Interviewer: A tyrosine sits on a helix of our target, an AsnC family transcriptional regulator, amid polar and hydrophobic neighbours. The target sequence is MDQTDKRIIALLREDSRQSYKHIAQAVHLSQPAVKERILKLIDRNAITKFTIETPVHNDEVIAFIYIKTTNCQELEIYVSQSVETIHCYRMAGTYNYCLEVHATDNLKLLEFQKSLRVFGPSQLHIITEKIR

The starting design, an 83-residue minibinder, is SMSPEEQKRIEAYFRREIKRLVRKLMKKKRVSRKDLAAVLHLFAATYVYSLKVAREFLAALEKYLGKNPDLARIKKFMRRKLQ

Co-folded model of the target and the binder:
């Protein structure tokens, strides 16, 4: 992945609905060249999916759950089919996993954290505001 | 804490889900990653609500799926948690 591909990805991170025309102008390429690069990035899994971002608001609670487990594969399999888990990160540190979790209310969030008890101790941090 | 009646209802629910899942897995030659996740979700739930039923789940996996290599790692995990 070259520097032009990195610039294309950065533009798509800011706005994934940007036209090939606008991306091409920004990176000084033709529209077909940008399209070809994006298709290759998708094919190589350098771009895995396009998605949306929603605000932190009253209809849903967002939290990060930090887990320390020696059962890494089992946790990863568990969260792969968990509708509450938006992202799962393996980390270096006191905790070795961090889950970004969305739930409809605090009770559901706490029940989800409770279900993770079989994997190890966890800490729950409820997101009250996204600053950036 | 749950009443004895609520506990009995929850345990009956989990026993039905265990039976359904075990029977489904018995029909399969290969256990998929999605199926492994289903086993882990059910175990995690029983572990929280009834260790008695969680032990029954492991016993059912050992009895009916004891030779399935795809489940070996999960059964080892479950044994360790139920010690």
């Amino acid at each position: 992945m070259d520097q032009t591909d990195k610039r294309i990805i950065a533009l798509l991170r800011e706005d994934s609905r940007q036209s090939y025309k606008h991306i091409a102008q920004a990176v000084h390429l033709s529209q077909p060249a940008v399209k070809e690069r994006i298709l290759k990035l998708i094919d190589r899994n350098a771009i895995t999916k396009f998605t949306i971002e929603t605000p932190v608001h009253n209809d849903e609670v967002i939290a990060f759950i930090y887990i320390k487990t020696t059962n890494c594969q089992e946790l990863e399999i568990y969260v792969s089919q968990s509708v509450e888990t938006i992202h799962c990160y393996r980390m270096a540190g006191t905790y070795n996993y961090c889950l970004e979790v969305h739930a409809t209310d605090n009770l559901k969030l706490l029940e989800f954290q409770k279900s993770l008890r079989v994997f190890g101790p966890s800490q729950l941090h409820i997101i009250t505001e996204k600053i950036r | 804490s749950m009443s004895p009646e609520e506990q009995k209802r929850i345990e009956a629910y989990f026993r039905r889900e265990i039976k359904r899942l075990v029977r489904k897995l018995m029909k399969k030659k290969r256990v998929s990653r999605k199926d492994l996740a289903a086993v882990l979700h059910l175990f995690a739930a029983t572990y929280v609500y009834s260790l008695k039923v969680a032990r029954e789940f492991l016993a059912a996996l050992e009895k009916y799926l004891g030779k399935n290599p795809d489940l070996a790692r999960i059964k080892k995990f479950m044994r360790r948690k139920l010690q």

How do they meet?

Designer: Both the structures and the effects of sequence changes come from computation, not measurement. The binder's second helix lies across that tyrosine, target Tyr78, and its neighbour Ile77. Its fourth helix reaches target Glu74, Val118 and Phe119. Each variant is built on, and compared with, the best design so far, the incumbent.

Interviewer: What do the binder replacements His41→Val, Val48→Glu and Arg73→Lys do?

Designer: They are predicted to destabilize the complex greatly, leaving no reliable pose. His41 hydrogen-bonds to the backbone of target Tyr78 and Gln81, which valine's side chain cannot do. Val48 rests against target Lys114, and Arg73 forms a salt bridge with target Glu74. Any of the replacements could be responsible.

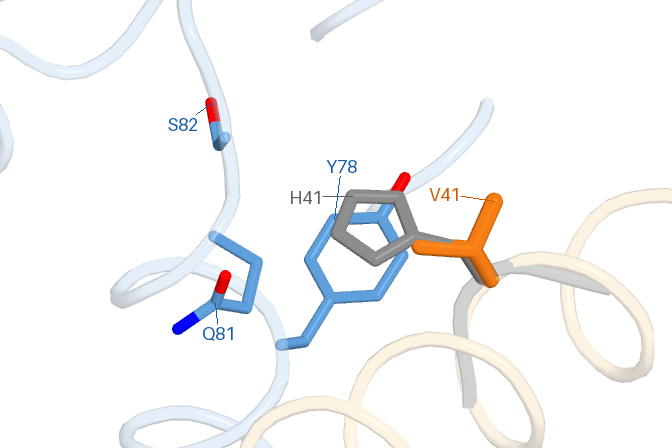
His41→Val near target Tyr78, Gln81 and Ser82, with the old side chain gray, the new orange and the target blue. Here and below, any dashes link polar atoms that lie close in one sampled model; a bond that most other predictions lack is treated as absent in the text.

Interviewer: And Met2→Leu, Ala38→Met and Leu42→Ile?

Designer: The modelled interface improves, making this the incumbent. Position 2 is in a loop and the others in the second helix. None touches the target steadily before or after, so contacts don't explain the gain.

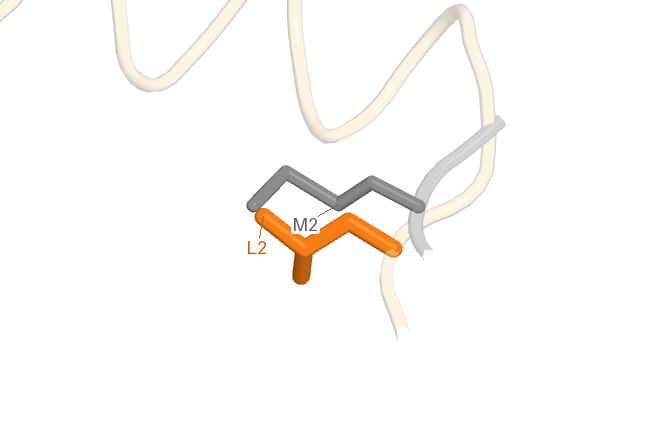
Met2→Leu, with no target residue close enough to draw.

Interviewer: What about Val22→Ile, His41→Lys and Ala44→Arg?

Designer: A large predicted loss, with no dependable placement. Val22, in the first helix, has no steady target contact, but His41 and Ala44 both lie against target Tyr78. Long, charged side chains may crowd that ring.

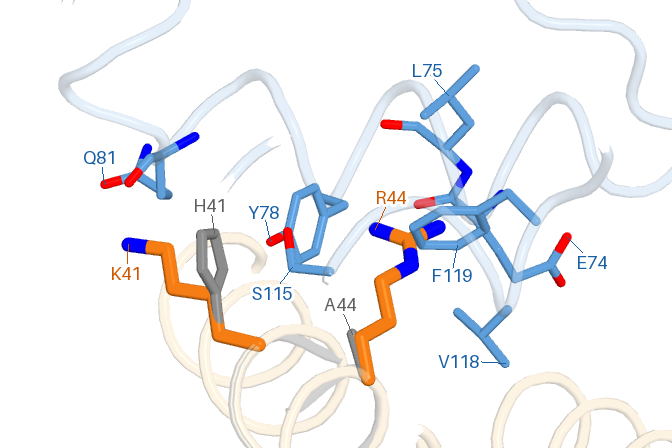
Ala44→Arg and His41→Lys on the incumbent's pose, near target Glu74, Tyr78 and Val118.

Interviewer: Arg33→Ala, Tyr47→Phe and Arg73→Lys?

Designer: The modelled interface deteriorates sharply, and the pose becomes uncertain. Alanine removes most of the side chain touching target Ile77, while phenylalanine drops the hydroxyl from a ring against target Val118. Lysine keeps the charge but may not reproduce Arg73's bonds to target Gln73 and Glu74.

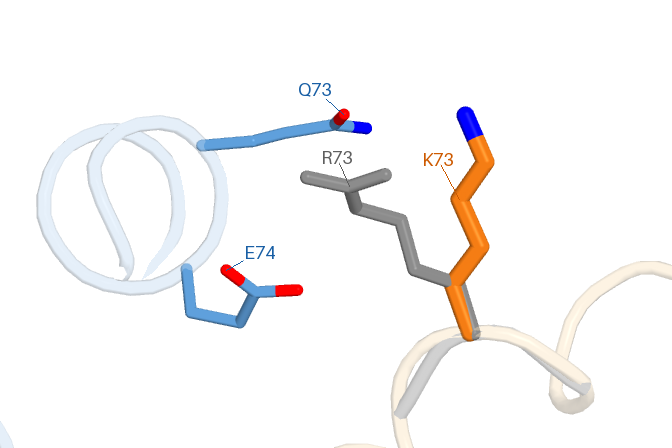
Arg73→Lys on the incumbent's pose, beside target Gln73 and Glu74.

Interviewer: How do Phe43→Val and Lys81→His fare?

Designer: The predicted loss is severe, and no clear pose emerges. Both original residues touch target Val118, and Lys81 also hydrogen-bonds to its backbone. The shorter replacements may not reach it.

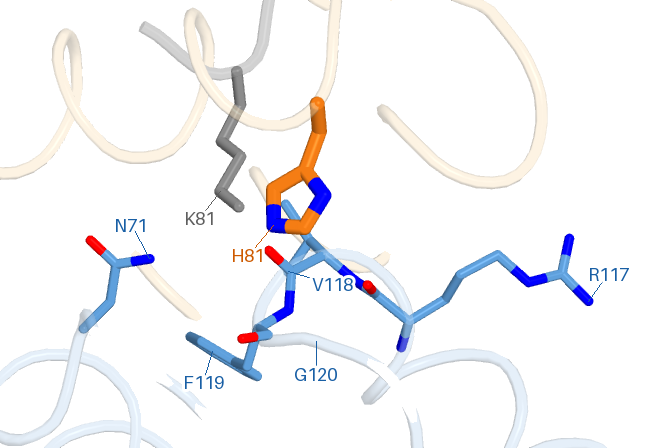
Lys81→His on the incumbent's pose, near target Arg117, Val118 and Phe119.

Interviewer: Take His41→Lys with Ala44→Glu.

Designer: That is predicted to destabilize the complex heavily, with no trustworthy arrangement. Like arginine earlier, glutamate brings bulk and charge where Ala44 meets target Tyr78. Size could be the shared problem, but both variants also replace His41.

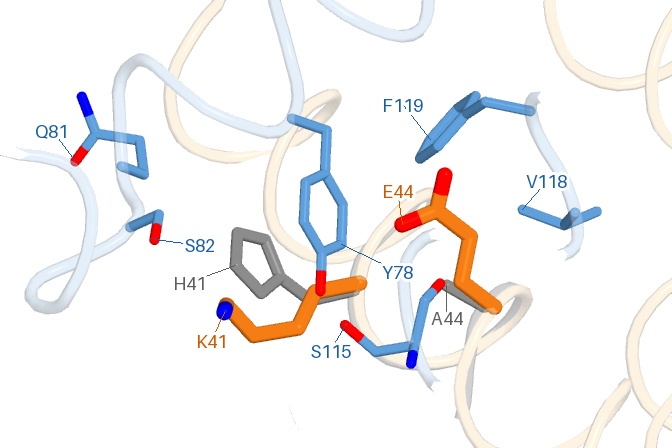
His41→Lys and Ala44→Glu on the incumbent's pose, around target Tyr78, Gln81 and Val118.

Interviewer: Arg73→Gln and Phe77→Thr?

Designer: A steep predicted loss, without a settled pose. Glutamine cannot form the salt bridge to target Glu74. Small, polar threonine probably cannot fill the space Phe77 occupies among target Asn71, Glu74, Val118 and Phe119.

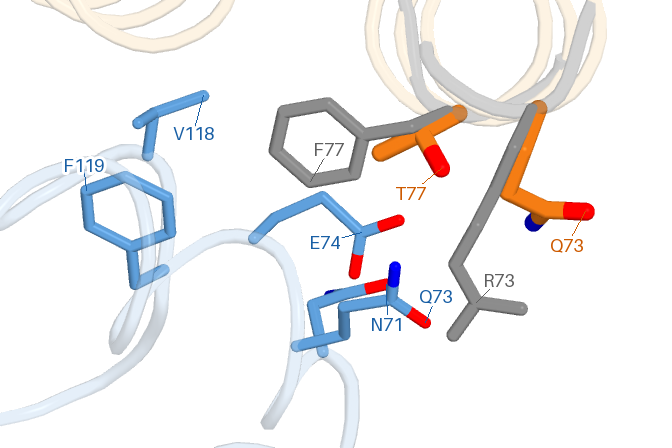
Phe77→Thr and Arg73→Gln on the incumbent's pose, near target Glu74, Val118 and Phe119.

Interviewer: What happens with Leu40→Lys and Arg73→His?

Designer: The modelled interface deteriorates greatly, and the binder's position is unresolved. Leu40 nestles among target Glu74, Ile77 and Tyr78, where lysine might bury a charge. Histidine, shorter than arginine and mostly neutral, is an unlikely salt-bridge partner.

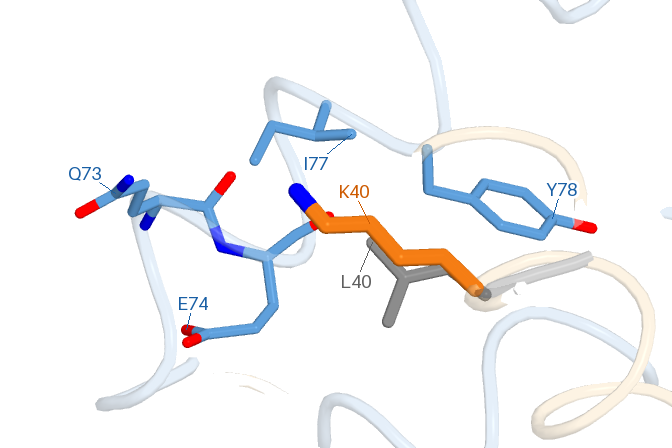
Leu40→Lys on the incumbent's pose, among target Glu74, Ile77 and Tyr78.

Interviewer: And Lys24→Tyr with Ala72→Lys?

Designer: They are predicted to stabilize the complex, and both join the incumbent. These positions, in the first and fourth helices, have no steady target contact in either form, so the reason is unclear.

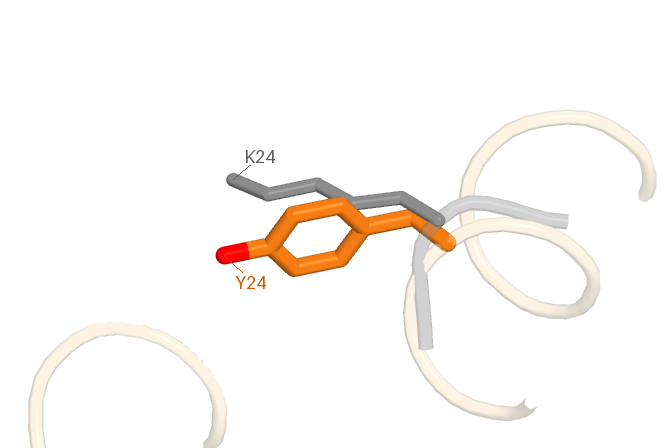
Lys24→Tyr, with no target residue within drawing range.

Interviewer: Leu40→Met alone?

Designer: A large predicted loss. Methionine still touches target Glu74 and Tyr78, but gives up Ile77 and reaches Phe119 instead. This isolated replacement suggests that hydrophobicity is not enough here: leucine's branched shape seems to matter.

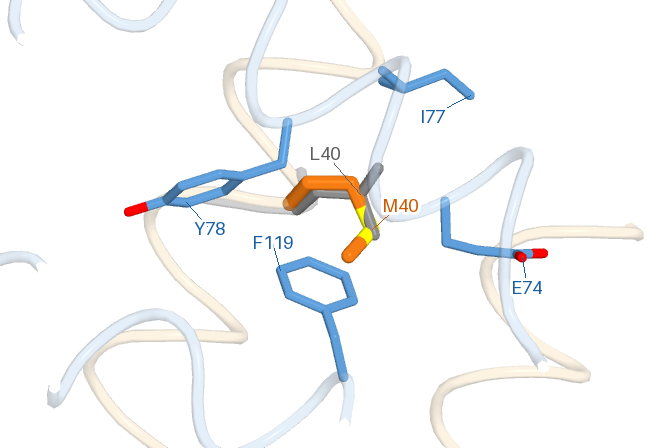
Leu40→Met among target Glu74, Ile77, Tyr78 and Phe119.

Interviewer: How about Lys34→Arg and Ala37→Val?

Designer: The modelled interface deteriorates badly, leaving no convincing pose. Lys34 leans on target Gln81, and Ala37 fits against target Ile77 and Gln81. Valine may be too bulky there and favors helices less, though arginine could contribute too.

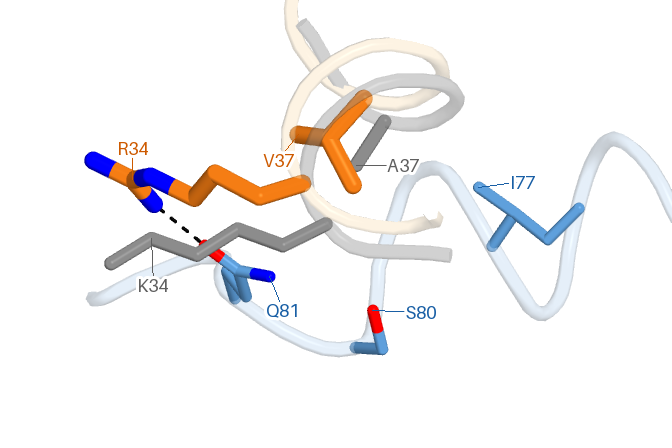
Ala37→Val and Lys34→Arg near target Ile77, Ser80 and Gln81.

Interviewer: Tyr47→Phe, Arg73→Leu and Lys81→Met?

Designer: Together they are predicted to destabilize the complex considerably. Phe47 and Met81 still touch target Val118, and Leu73 touches target Gln73 and Glu74. Yet the salt bridge is gone, as are the hydrogen bonds to Gln73 and the Val118 backbone. Packing apparently cannot substitute for those polar links.

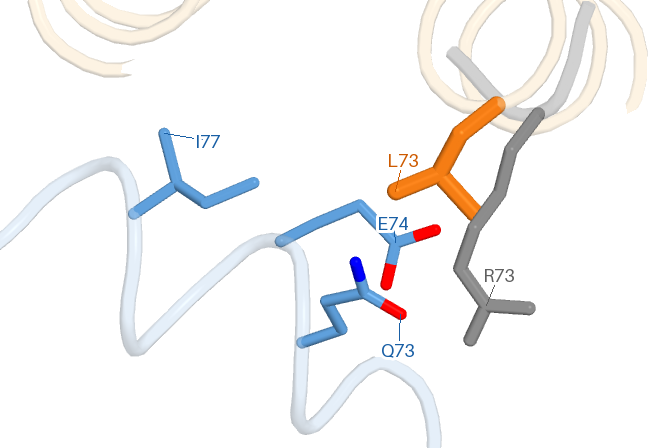
Arg73→Leu beside target Gln73, Glu74 and Ile77.

Interviewer: What of Leu36→Phe and Leu40→Asn?

Designer: A major predicted loss, with no reliable docking. Both leucines cover target Ile77. Phenylalanine may crowd it, while asparagine offers a shorter, polar side chain to a largely hydrophobic patch.

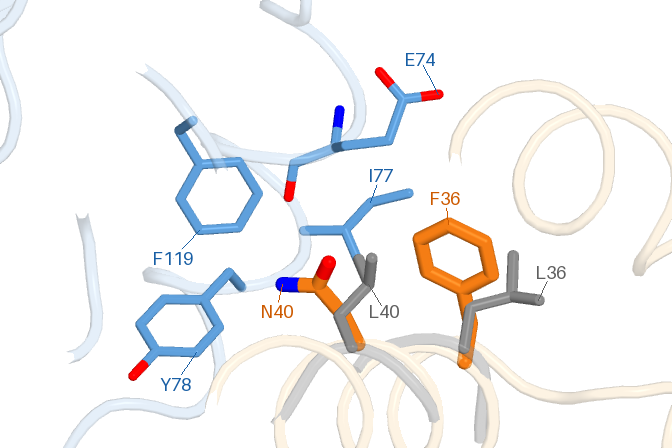
Leu40→Asn and Leu36→Phe on the incumbent's pose, near target Glu74, Ile77 and Tyr78.

Interviewer: His41→Arg and Lys81→Phe?

Designer: The modelled interface deteriorates drastically, and the pose is in doubt. Phenylalanine cannot make Lys81's bond to the target Val118 backbone. Arginine can donate hydrogen bonds, but may be too long for His41's place beside target Tyr78 and Ser82.

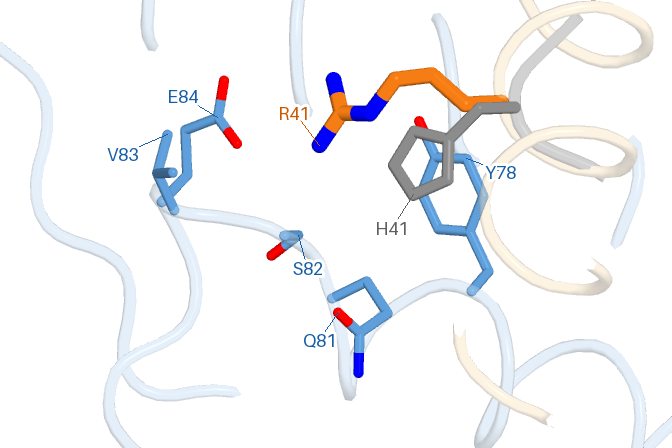
His41→Arg near target Tyr78, Gln81 and Ser82.

Interviewer: And Phe14→Leu by itself?

Designer: A predicted gain, so leucine enters the incumbent. Neither residue at this first-helix position touches the target steadily. Better packing within the binder is conceivable, but the contacts give no explanation.

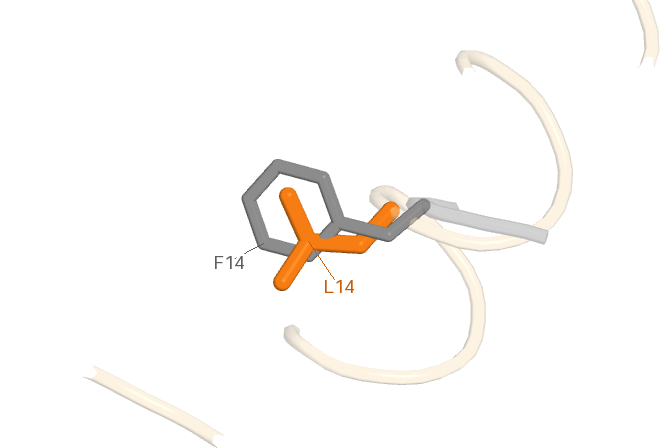
Phe14→Leu, with no target residue near enough to show.

Interviewer: Arg33→Asn, Lys34→Tyr and Ala44→Tyr?

Designer: They are predicted to destabilize the complex severely, and no firm pose remains. Arg33 and Lys34 touch target Ile77 and Gln81 respectively, and their replacements remove positive charge. Tyrosine at 44 puts a ring where only a methyl group meets target Tyr78, again suggesting crowding.

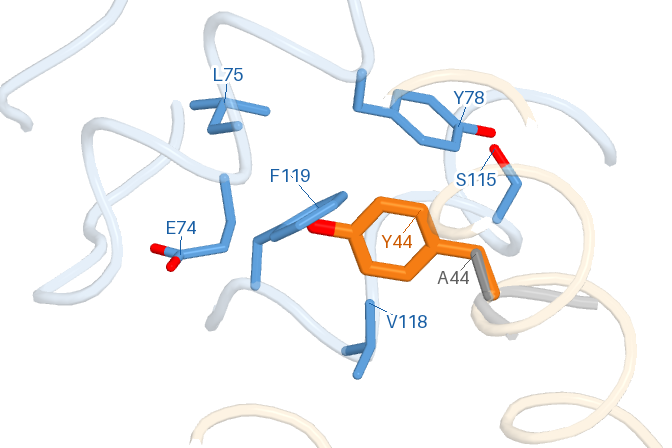
Ala44→Tyr on the incumbent's pose, near target Tyr78, Val118 and Phe119.

Interviewer: What comes of Arg33→Phe, Tyr49→Phe and Arg80→Gln?

Designer: A large predicted loss, and the binder shifts. Phe33 keeps target Ile77 and adds Ser80. Phe49, in the second helix, loses a faint contact with target Lys114, while Gln80, in the fourth, still grazes target Asn71. Those small changes don't readily explain the loss.

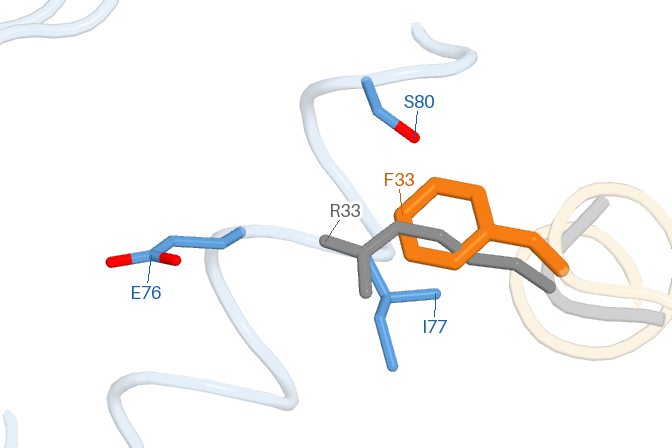
Arg33→Phe beside target Glu76, Ile77 and Ser80.

Interviewer: Arg80→Asp?

Designer: The modelled interface is essentially unchanged, and the incumbent stays. Arg80 only brushes target Asn71, and aspartate makes no steady contact. Tolerating a charge reversal suggests this position contributes little.

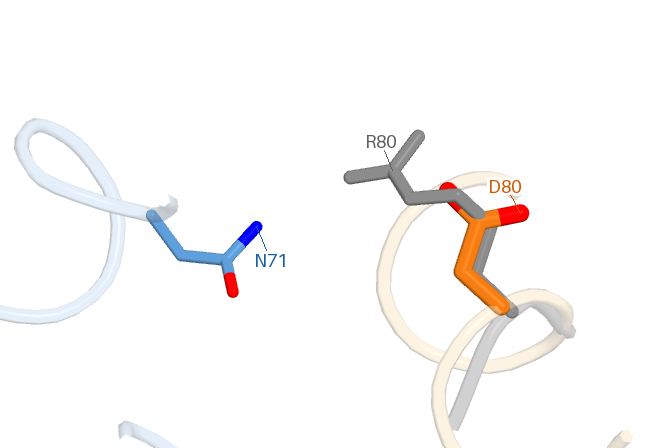
Arg80→Asp near target Asn71.

Interviewer: And Leu40→Arg with Phe77→Met?

Designer: The predicted loss is large, with no credible pose. Arginine brings charge into Leu40's seat against target Ile77 and Tyr78. Methionine removes the ring adjoining target Val118 and Phe119. Either could disrupt the hydrophobic packing.

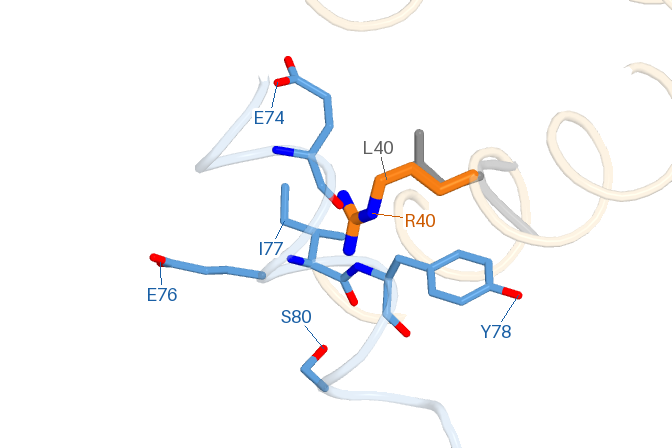
Leu40→Arg on the incumbent's pose, near target Glu74, Ile77 and Tyr78.

Interviewer: Which design comes out best?

Designer: The one carrying Met2→Leu, Phe14→Leu, Lys24→Tyr, Ala38→Met, Leu42→Ile and Ala72→Lys. Its modelled interface is confident and greatly improved over the start, although none of these residues steadily touches the target. Its sequence is SLSPEEQKRIEAYLRREIKRLVRYLMKKKRVSRKDLAMVLHIFAATYVYSLKVAREFLAALEKYLGKNPDLKRIKKFMRRKLQ

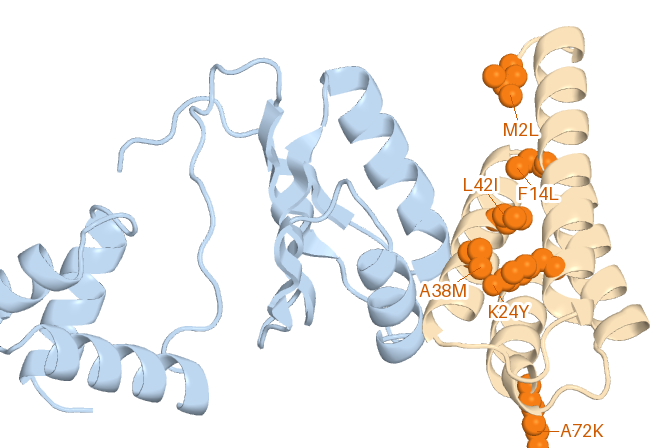
The final complex, target pale blue and binder pale orange, with changed side chains as orange spheres.

Interviewer: So what does this target want from a binder?

Designer: The predictions favor leucine at binder position 40, against target Glu74, Ile77 and Tyr78, with Leu36 alongside and small alanines at 37 and 44. They favor aromatic rings at 43, 47 and 77 around target Val118. They also favor well-placed polar groups: His41 for the target Tyr78 backbone, Arg73 for target Gln73 and Glu74, and Lys81 for the target Val118 backbone.

Avoid enlarging those alanines, putting charge into the hydrophobic patch, or trading polar links for packing alone. Only Leu40 among these is tested in isolation, so the rest is inferred from combined replacements. The predicted gains come from keeping this contact surface and varying the residues outside it.